The binder covers a mixed surface on the molybdopterin synthase catalytic subunit from Planctomycetota. Tyrosine, methionine, proline and tryptophan side chains form a largely nonpolar patch, with charged helical residues at its rim. The structures and binding outcomes here are all computed, and none has been tested by experiment.

Target sequence: MAERWEPVEVQVRDGPLDGARVDSWRPEGAGAVVVFEGIVRSEEDGRPIEGLEYEAYEPMAGRQMERICRELIDRYGLIAMRVAHSRGLVPVGACSFRLWVASAHRKEALQAMDAFIDMLKQDVPIWKRAVRVG

Starting minibinder, 63 residues: RSDEEFLKVAEKYLEERGDSIEKYKIIKDGDEYLVRVTLKNGKKMFVIIDENLKILPVPDKKY

The two are predicted to dock like this:
């Protein structure tokens, strides 16, 4: 079977996202590739934390992220989107969320990236809680 | 089924727990419905309801 070209790739993964080679993803026709990384910071609400613990209601979480990607590709005329989101414990300093957007030009990629993050927080059944020091 | 039916189910579930819905959005996903709610106290959460109007268990706080 010929490899099907996928304009949308979504992954929900246990634990922190590794330092995958982001510069190797360049869909055909892309003039811009924009990558966003969500990194767990050492404080939440002014108090120190050891990490964040994420829960995702699957398969709905993955399907909703895929739906959002397809909607934004159509809305902004993008080439492709790729999403990875952690589930479970992600320690401080580690990556919990990565979003790739490929498009002909930068403006639509940046707009779509901002929109995706808003829609992720609003519509996708993923929860987080702080893991406090002590 | 209509948005009103899902809203009524979510309202009853939350009222039994001392919460009141201020805003909502319903998102269909296969045979399940995600009801995104904003409570009067400002808290945001989800209620997931199947096609038979049965609430499915989801975490609303950590253990």
């Amino acid at each position: 079977m010929a490899e099907r070209w996928e304009p949308v790739e979504v992954q929900v993964r246990d634990g922190p996202l590794d330092g995958a080679r982001v510069d190797s993803w360049r869909p055909e026709g892309a003039g811009a590739v924009v990558v966003f990384e969500g990194i767990v910071r050492s404080e939440e609400d002014g108090r120190p934390i050891e990490g964040l613990e994420y829960e995702a209601y699957e398969p709905m979480a993955g399907r909703q992220m895929e739906r959002i990607c397809r909607e934004l590709i159509d809305r902004y005329g993008l080439i492709a989107m790729r999403v990875a989101h952690s589930r479970g414990l992600v320690p401080v300093g580690a990556c919990s969320f990565r979003l790739w957007v490929a498009s002909a030009h930068r403006k639509e990629a940046l707009q779509a990236m901002d929109a995706f993050i808003d829609m992720l927080k609003q519509d996708v059944p993923i929860w987080k809680r702080a893991v406090r020091v002590g | 089924r209509s948005d009103e039916e899902f809203l009524k189910v979510a309202e009853k579930y939350l009222e039994e727990r001392g919460d009141s819905i201020e805003k909502y959005k319903i998102i269909k996903d296969g045979d399940e419905y995600l009801v995104r709610v904003t409570l009067k106290n400002g808290k945001k959460m989800f209620v997931i309801i199947d096609e038979n109007l049965k609430i499915l268990p989801v975490p609303d706080k950590k253990y």

The binder meets this surface with four strands. On the first, Lys25 and Asp29 form salt bridges to target Asp123 and Arg63, respectively. On the second, Glu32 hydrogen-bonds to target Tyr57, and Arg36 engages target Gln122 and Asp123. Binder Leu34, Phe46, Ile48, Val58 and Pro59 cover the nonpolar patch. Each mutant is built on the best design so far, called the template, and compared with it.

## Mutant 1: D50S/P57L

Consider D50S/P57L, which is predicted to improve binding greatly. On the binder's fourth strand, Pro57 only grazes target Tyr57, whereas leucine lies against both that ring and target Trp127. The pose shifts, costing some contact with target Arg63 and Gln122. Binder position 50 makes no lasting contact either way, so leucine's nonpolar reach is the likelier explanation, though it is not tested alone. Both substitutions enter the template.

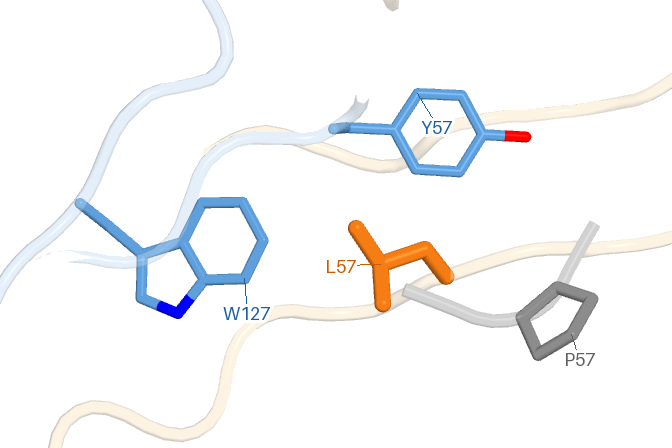
P57L beside target Tyr57 and Trp127, with the old side chain gray, the new one orange and target residues blue. In every panel, a dashed line is a polar contact in that particular model; a bond that most other predictions lack is treated as absent in the text.

## Mutant 2: E32V/F46Y

For E32V/F46Y, we'd expect binding to be much weaker than the template's. Binder Val32 still touches target Tyr57 but cannot hydrogen-bond to it as glutamate does. On the third strand, Tyr46 keeps phenylalanine's contacts with target Pro125 and Trp127 and adds a hydrogen bond to the backbone of target Val124. Perhaps that bond does not repay burying a hydroxyl and losing the glutamate.

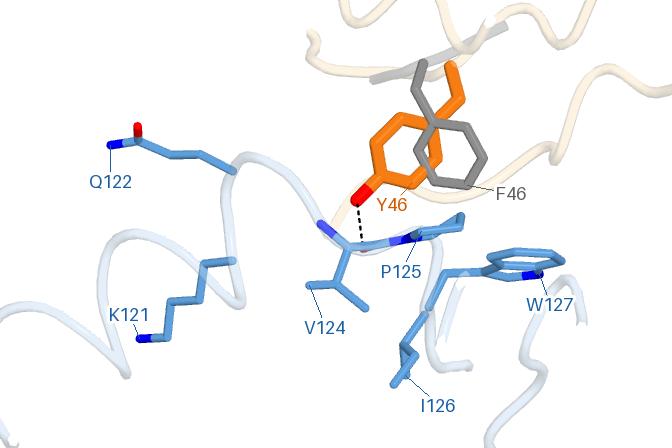
F46Y with target Val124, Pro125, Trp127 and their neighbours.

## Mutant 3: Y33L/I48L

Y33L/I48L brings a large loss of predicted affinity. Binder Ile48 sits against target Tyr57 and Met60, while binder Tyr33 has no steady partner on the target. The mutant cannot be placed reliably, so its contacts are unknown. Leucine may fit poorly where a beta-branched residue sat, or the tyrosine may support the binder's fold.

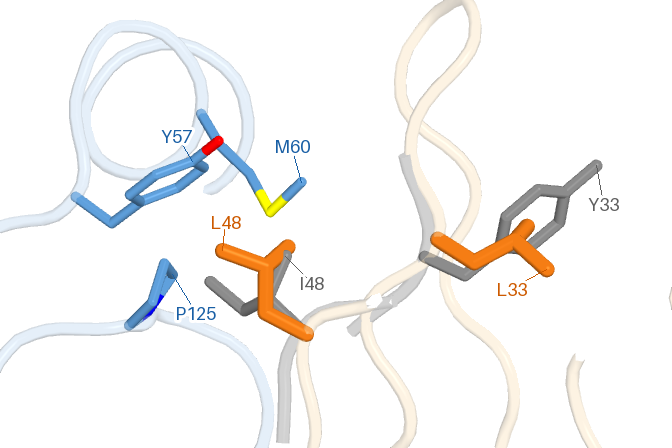
I48L and Y33L with target Tyr57, Met60 and Pro125.

## Mutant 4: D29W/R36N

Set D29W/R36N against the template, and predicted binding strongly favors the template. Binder Trp29 spreads over target Pro59, Met60 and Arg63 but gives up aspartate's salt bridge to that arginine. Binder Asn36 retains the hydrogen bond to the backbone of target Gln122, without the longer arginine's packing. The added bulk seems a poor trade for those interactions.

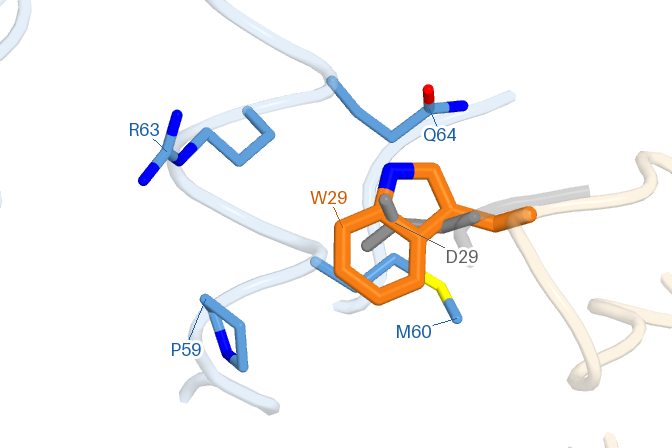
D29W with target Pro59, Met60, Arg63 and Gln64.

## Mutant 5: Y33L/F46R/L56Y

Take Y33L/F46R/L56Y, which sharply worsens modelled binding. No dependable pose emerges. Arginine brings a charge to where binder Phe46 covers target Pro125 and Trp127, a plausible penalty. However, binder Tyr33 is again removed, and binder Leu56, which only brushes target Tyr57, is enlarged, so the blame cannot be assigned.

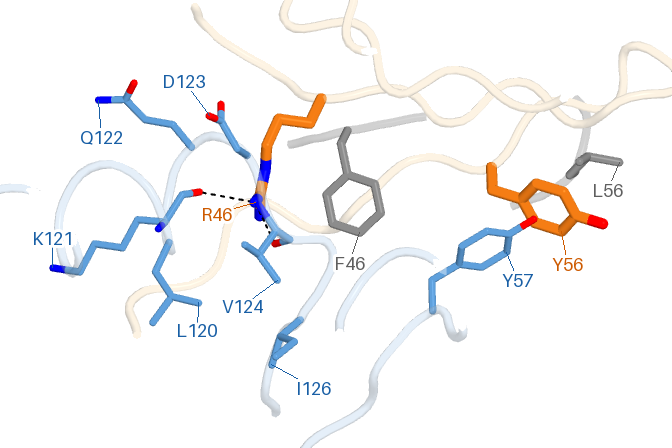
F46R and L56Y with target Tyr57, Leu120 through Val124, and Ile126.

## Mutant 6: Y33Q/K61A

With Y33Q/K61A, we'd expect far weaker binding than the template's. In the binder's tail, Lys61 hardly reaches target Trp127, while Ala61 meets target Lys128 in a shifted pose. Other contacts appear, but binder Leu57 leaves target Tyr57 and Trp127, and binder Ile48 leaves target Met60. Losing this central packing probably outweighs the gains. Binder position 33 stays off the interface, so any effect from it would be indirect.

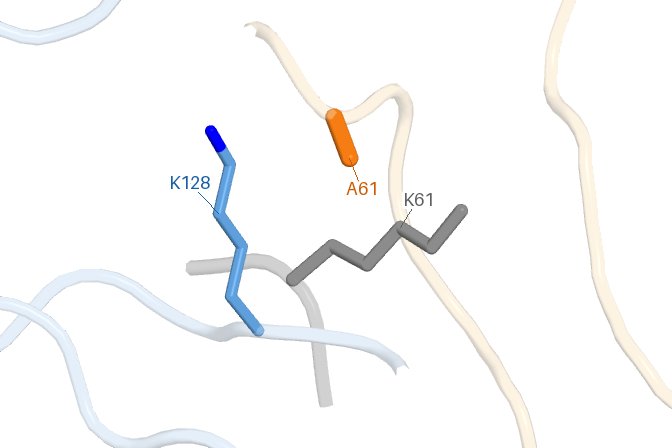
K61A near target Lys128, with the old binder laid onto the new pose.

## Mutant 7: L56R/K62R

L56R/K62R gives a drop in predicted affinity. Binder position 56 skims target Tyr57 as either leucine or arginine, and binder position 62 loses only a faint touch on target Arg129. These marginal contacts do not explain the result.

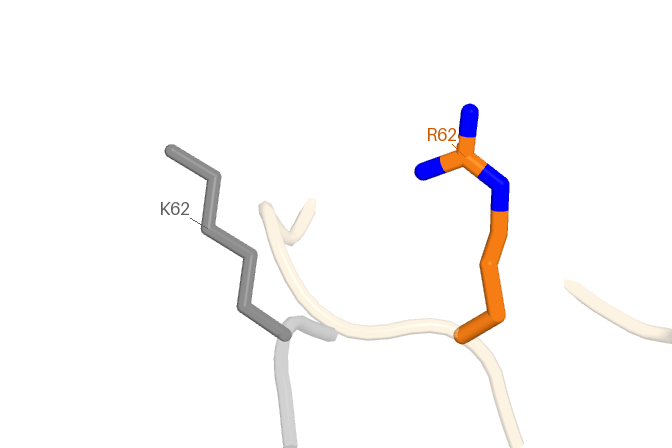
K62R, with the old binder laid onto the new pose and no target residue close enough to draw.

## Mutant 8: L34M/F46I

Between L34M/F46I and the template, the predicted binding advantage goes to the template. Binder Met34 keeps leucine's contact with target Met60 but exchanges target Pro125 for Gln64 and Asp123 as the pose moves. Binder Ile46 scarcely reaches the surface, whereas phenylalanine rests on target Pro125 and Trp127. Both positions thus release the proline, which may be the cost.

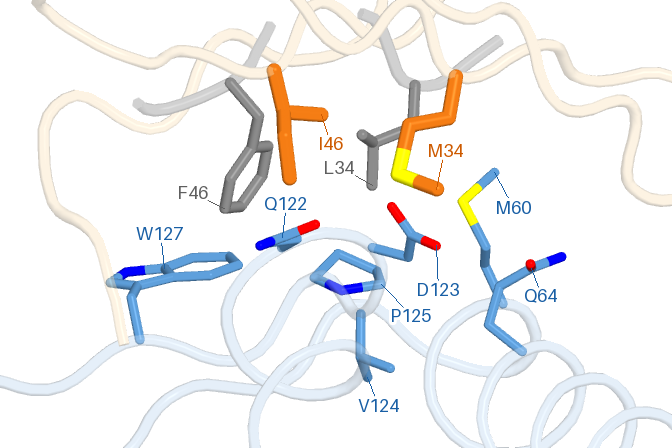
L34M and F46I with target Met60, Gln64, Asp123, Pro125 and Trp127.

## Mutant 9: R36Q/L57T

Consider R36Q/L57T, which is predicted to weaken binding. Binder Gln36 preserves arginine's packing and hydrogen bond with target Gln122, though it lacks the charge. Binder Thr57 still meets target Tyr57 but loses leucine's hold on target Trp127. Threonine is probably too short to span the two rings.

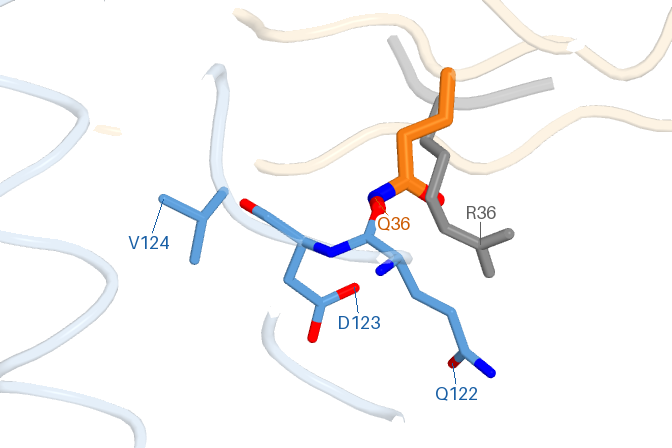
R36Q with target Gln122, Asp123 and Val124.

## Mutant 10: D29I/R36Y

For D29I/R36Y, expected binding falls far below the template's. Binder Ile29 contacts target Met60 and Gln64 but cannot replace the salt bridge to target Arg63. Binder Tyr36 lies along target Gln122 and Asp123, and the hydrogen bond to the target backbone moves from Gln122 to Val124. As with D29W/R36N, two charges go together, and either could matter.

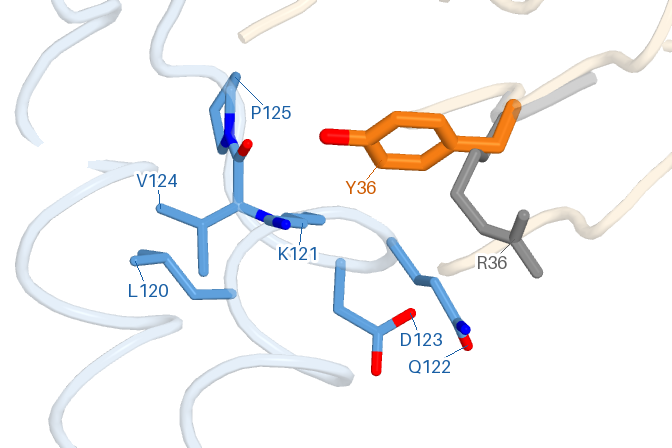
R36Y with target Leu120 through Pro125.

## Mutant 11: K25F/L34M/L57K

K25F/L34M/L57K leads to lower predicted affinity. Binder Phe25 only brushes target Asp123, with which lysine forms a salt bridge. Binder Met34 keeps target Pro125 but trades target Met60 for Asp123. Binder Lys57 still lies against target Tyr57 and Trp127, presumably through its methylenes. The missing ion pair is a reasonable suspect among the three changes.

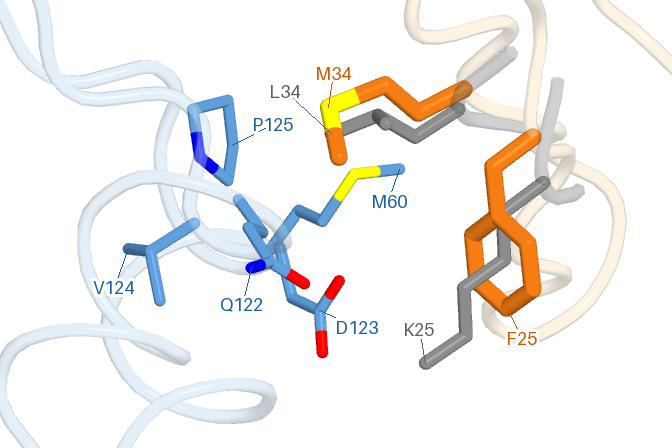
L34M and K25F with target Met60 and Gln122 through Pro125.

## Mutant 12: D29L/K61R/Y63W

Comparing D29L/K61R/Y63W with the template, modelled binding heavily favors the template. In the binder's tail, Arg61 loses lysine's slight touch on target Trp127, and Trp63 finds target Arg129 where tyrosine had no stable contact. Binder Leu29 meets target Met60 and Gln64 but forfeits the salt bridge to target Arg63. This time binder Arg36 is intact, strengthening the inference that Asp29 itself matters.

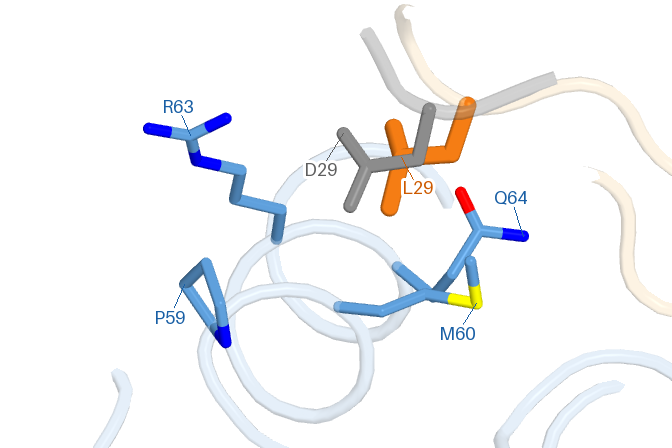
D29L with target Pro59, Met60, Arg63 and Gln64.

## Mutant 13: R36Y/L56E

Take R36Y/L56E, which worsens computed binding. Binder Tyr36 rests against target Gln122 and Asp123 without arginine's hydrogen bond to the target backbone. Binder Glu56, like leucine, is almost out of reach of target Tyr57. The lost bond may contribute, as may removing a positive charge near the target's aspartate.

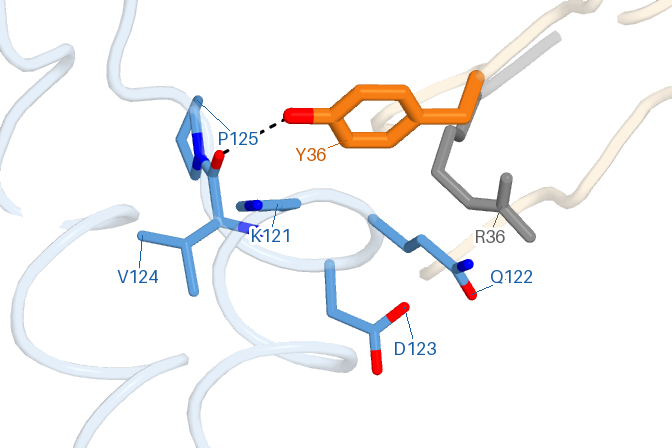
R36Y with target Lys121 through Pro125.

## Mutant 14: D60E/K61N

For D60E/K61N, we'd expect binding on par with the template's. Binder Asp60 and Lys61 merely graze target Trp127; afterwards Glu60 has no consistent contact and Asn61 just reaches target Lys128. Binder Leu34 also swaps target Met60 for Asp123. The substituted residues seem too peripheral in this pose to matter, and the template is unchanged.

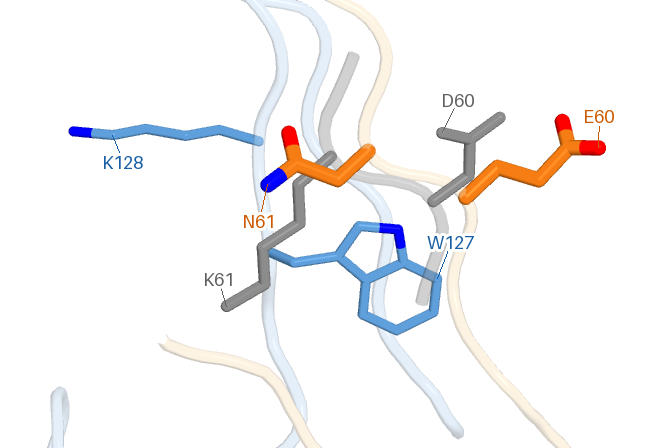
K61N and D60E with target Trp127 and Lys128.

## Mutant 15: D19G/P59V

D19G/P59V yields a gain in predicted affinity. Binder Val59 contacts target Trp127 as proline does, but the pose shifts. Binder Phe46 gains target Gln122 and Val124, and binder Lys61 settles against target Trp127 as binder Phe46 and Leu57 leave it. Valine suits a strand better than proline and may allow this rearrangement, although Gly19, in a binder loop without steady target contact, could act indirectly. Both substitutions join the template.

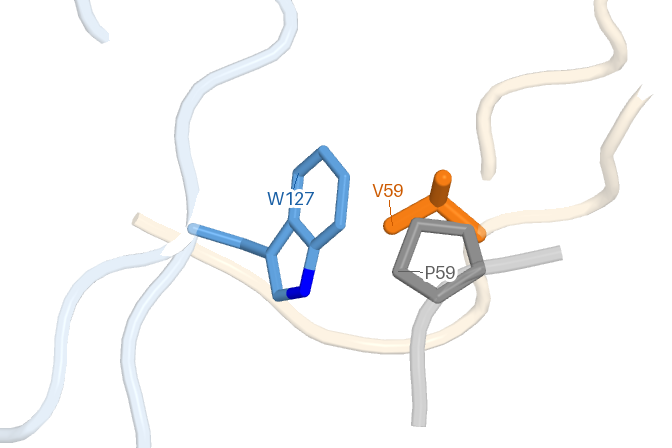
P59V beside target Trp127.

## Mutant 16: E32R/R36M

Weigh E32R/R36M against the template, and predicted binding favors the template by a wide margin. Binder Arg32 still hydrogen-bonds to target Tyr57, but its packing moves to target Met60. Binder Met36 touches target Gln122 while losing both the hydrogen bond to its backbone and the salt bridge this template makes to target Asp123. Contacts also rearrange around binder Phe46 and the tail. The lost polar interactions are a likely cause, though the charge reversal may contribute.

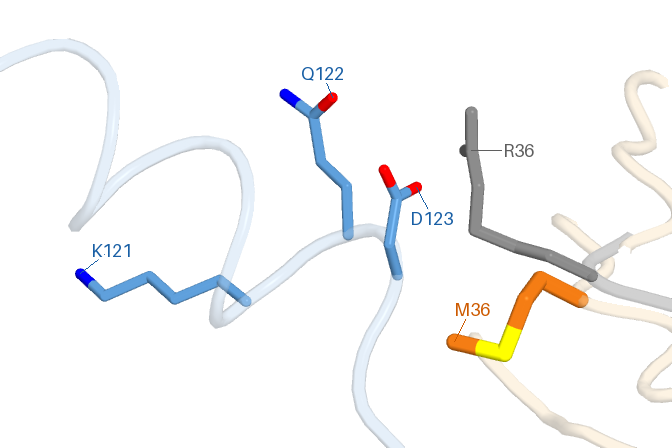
R36M with target Lys121, Gln122 and Asp123.

## Mutant 17: D60E/K61N/K62N

Consider D60E/K61N/K62N, which is predicted to improve binding. Binder position 60, previously free, just brushes target Trp127. Binder Asn61 exchanges lysine's contact with that ring for a hydrogen bond to the backbone of target Lys121. Binder Asn62, like the lysine before it, bonds to the backbone of target Lys128, and now nestles against that residue too. Binder Leu57 regains target Trp127, while some packing on target Gln122 and Asp123 is lost.

Short amides plausibly suit this exposed backbone. D60E/K61N was neutral on the earlier template, so the difference could lie in K62N, the altered pose or both. All three substitutions are kept.

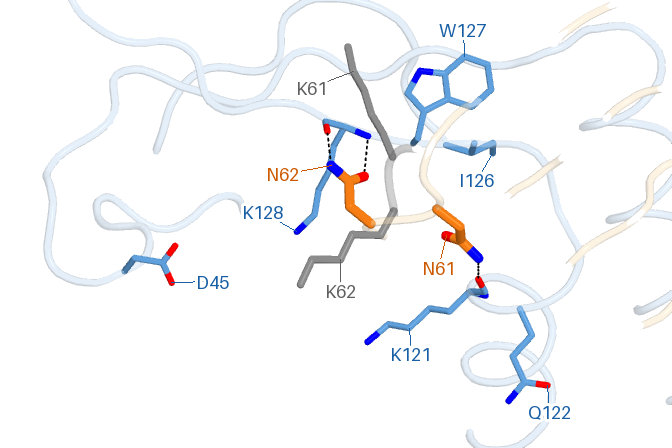
K62N and K61N with target Lys121, Trp127, Lys128 and nearby residues.

## What the target favors

The best design is D19G/D50S/P57L/P59V/D60E/K61N/K62N, which has a confidently modelled interface and is predicted to bind far better than the start.

Its sequence: RSDEEFLKVAEKYLEERGGSIEKYKIIKDGDEYLVRVTLKNGKKMFVIISENLKILLVVENNY

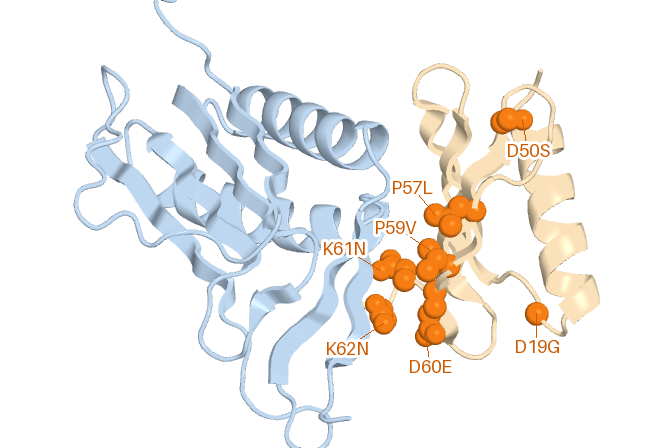
The final complex, with the target pale blue, the binder pale orange and side chains that differ from the start as orange spheres.

The predictions favor a nonpolar centre on the binder: Leu34 on target Met60, Phe46 on target Val124 and Pro125, and Ile48 on target Tyr57 and Met60. Along the fourth strand they favor aliphatic residues over proline, with Leu57 spanning target Tyr57 and Trp127 and Val59 against the tryptophan.

At the rim they favor complementary polar chemistry. Binder Asp29 pairs with target Arg63, binder Glu32 hydrogen-bonds to target Tyr57, and binder Lys25 and Arg36 pair with target Asp123, which binder Ile27 also touches. In the tail, Asn61 and Asn62 bond to the target backbone, while Tyr63 hydrogen-bonds to target His85 and lies against target Leu120, Lys121 and Ile126.

The predictions disfavor removing the rim charges, even for extra nonpolar contact, and replacing binder Leu34, Phe46, Ile48 or the noncontacting Tyr33. Because every mutant combines substitutions, each of these single-position preferences remains an inference.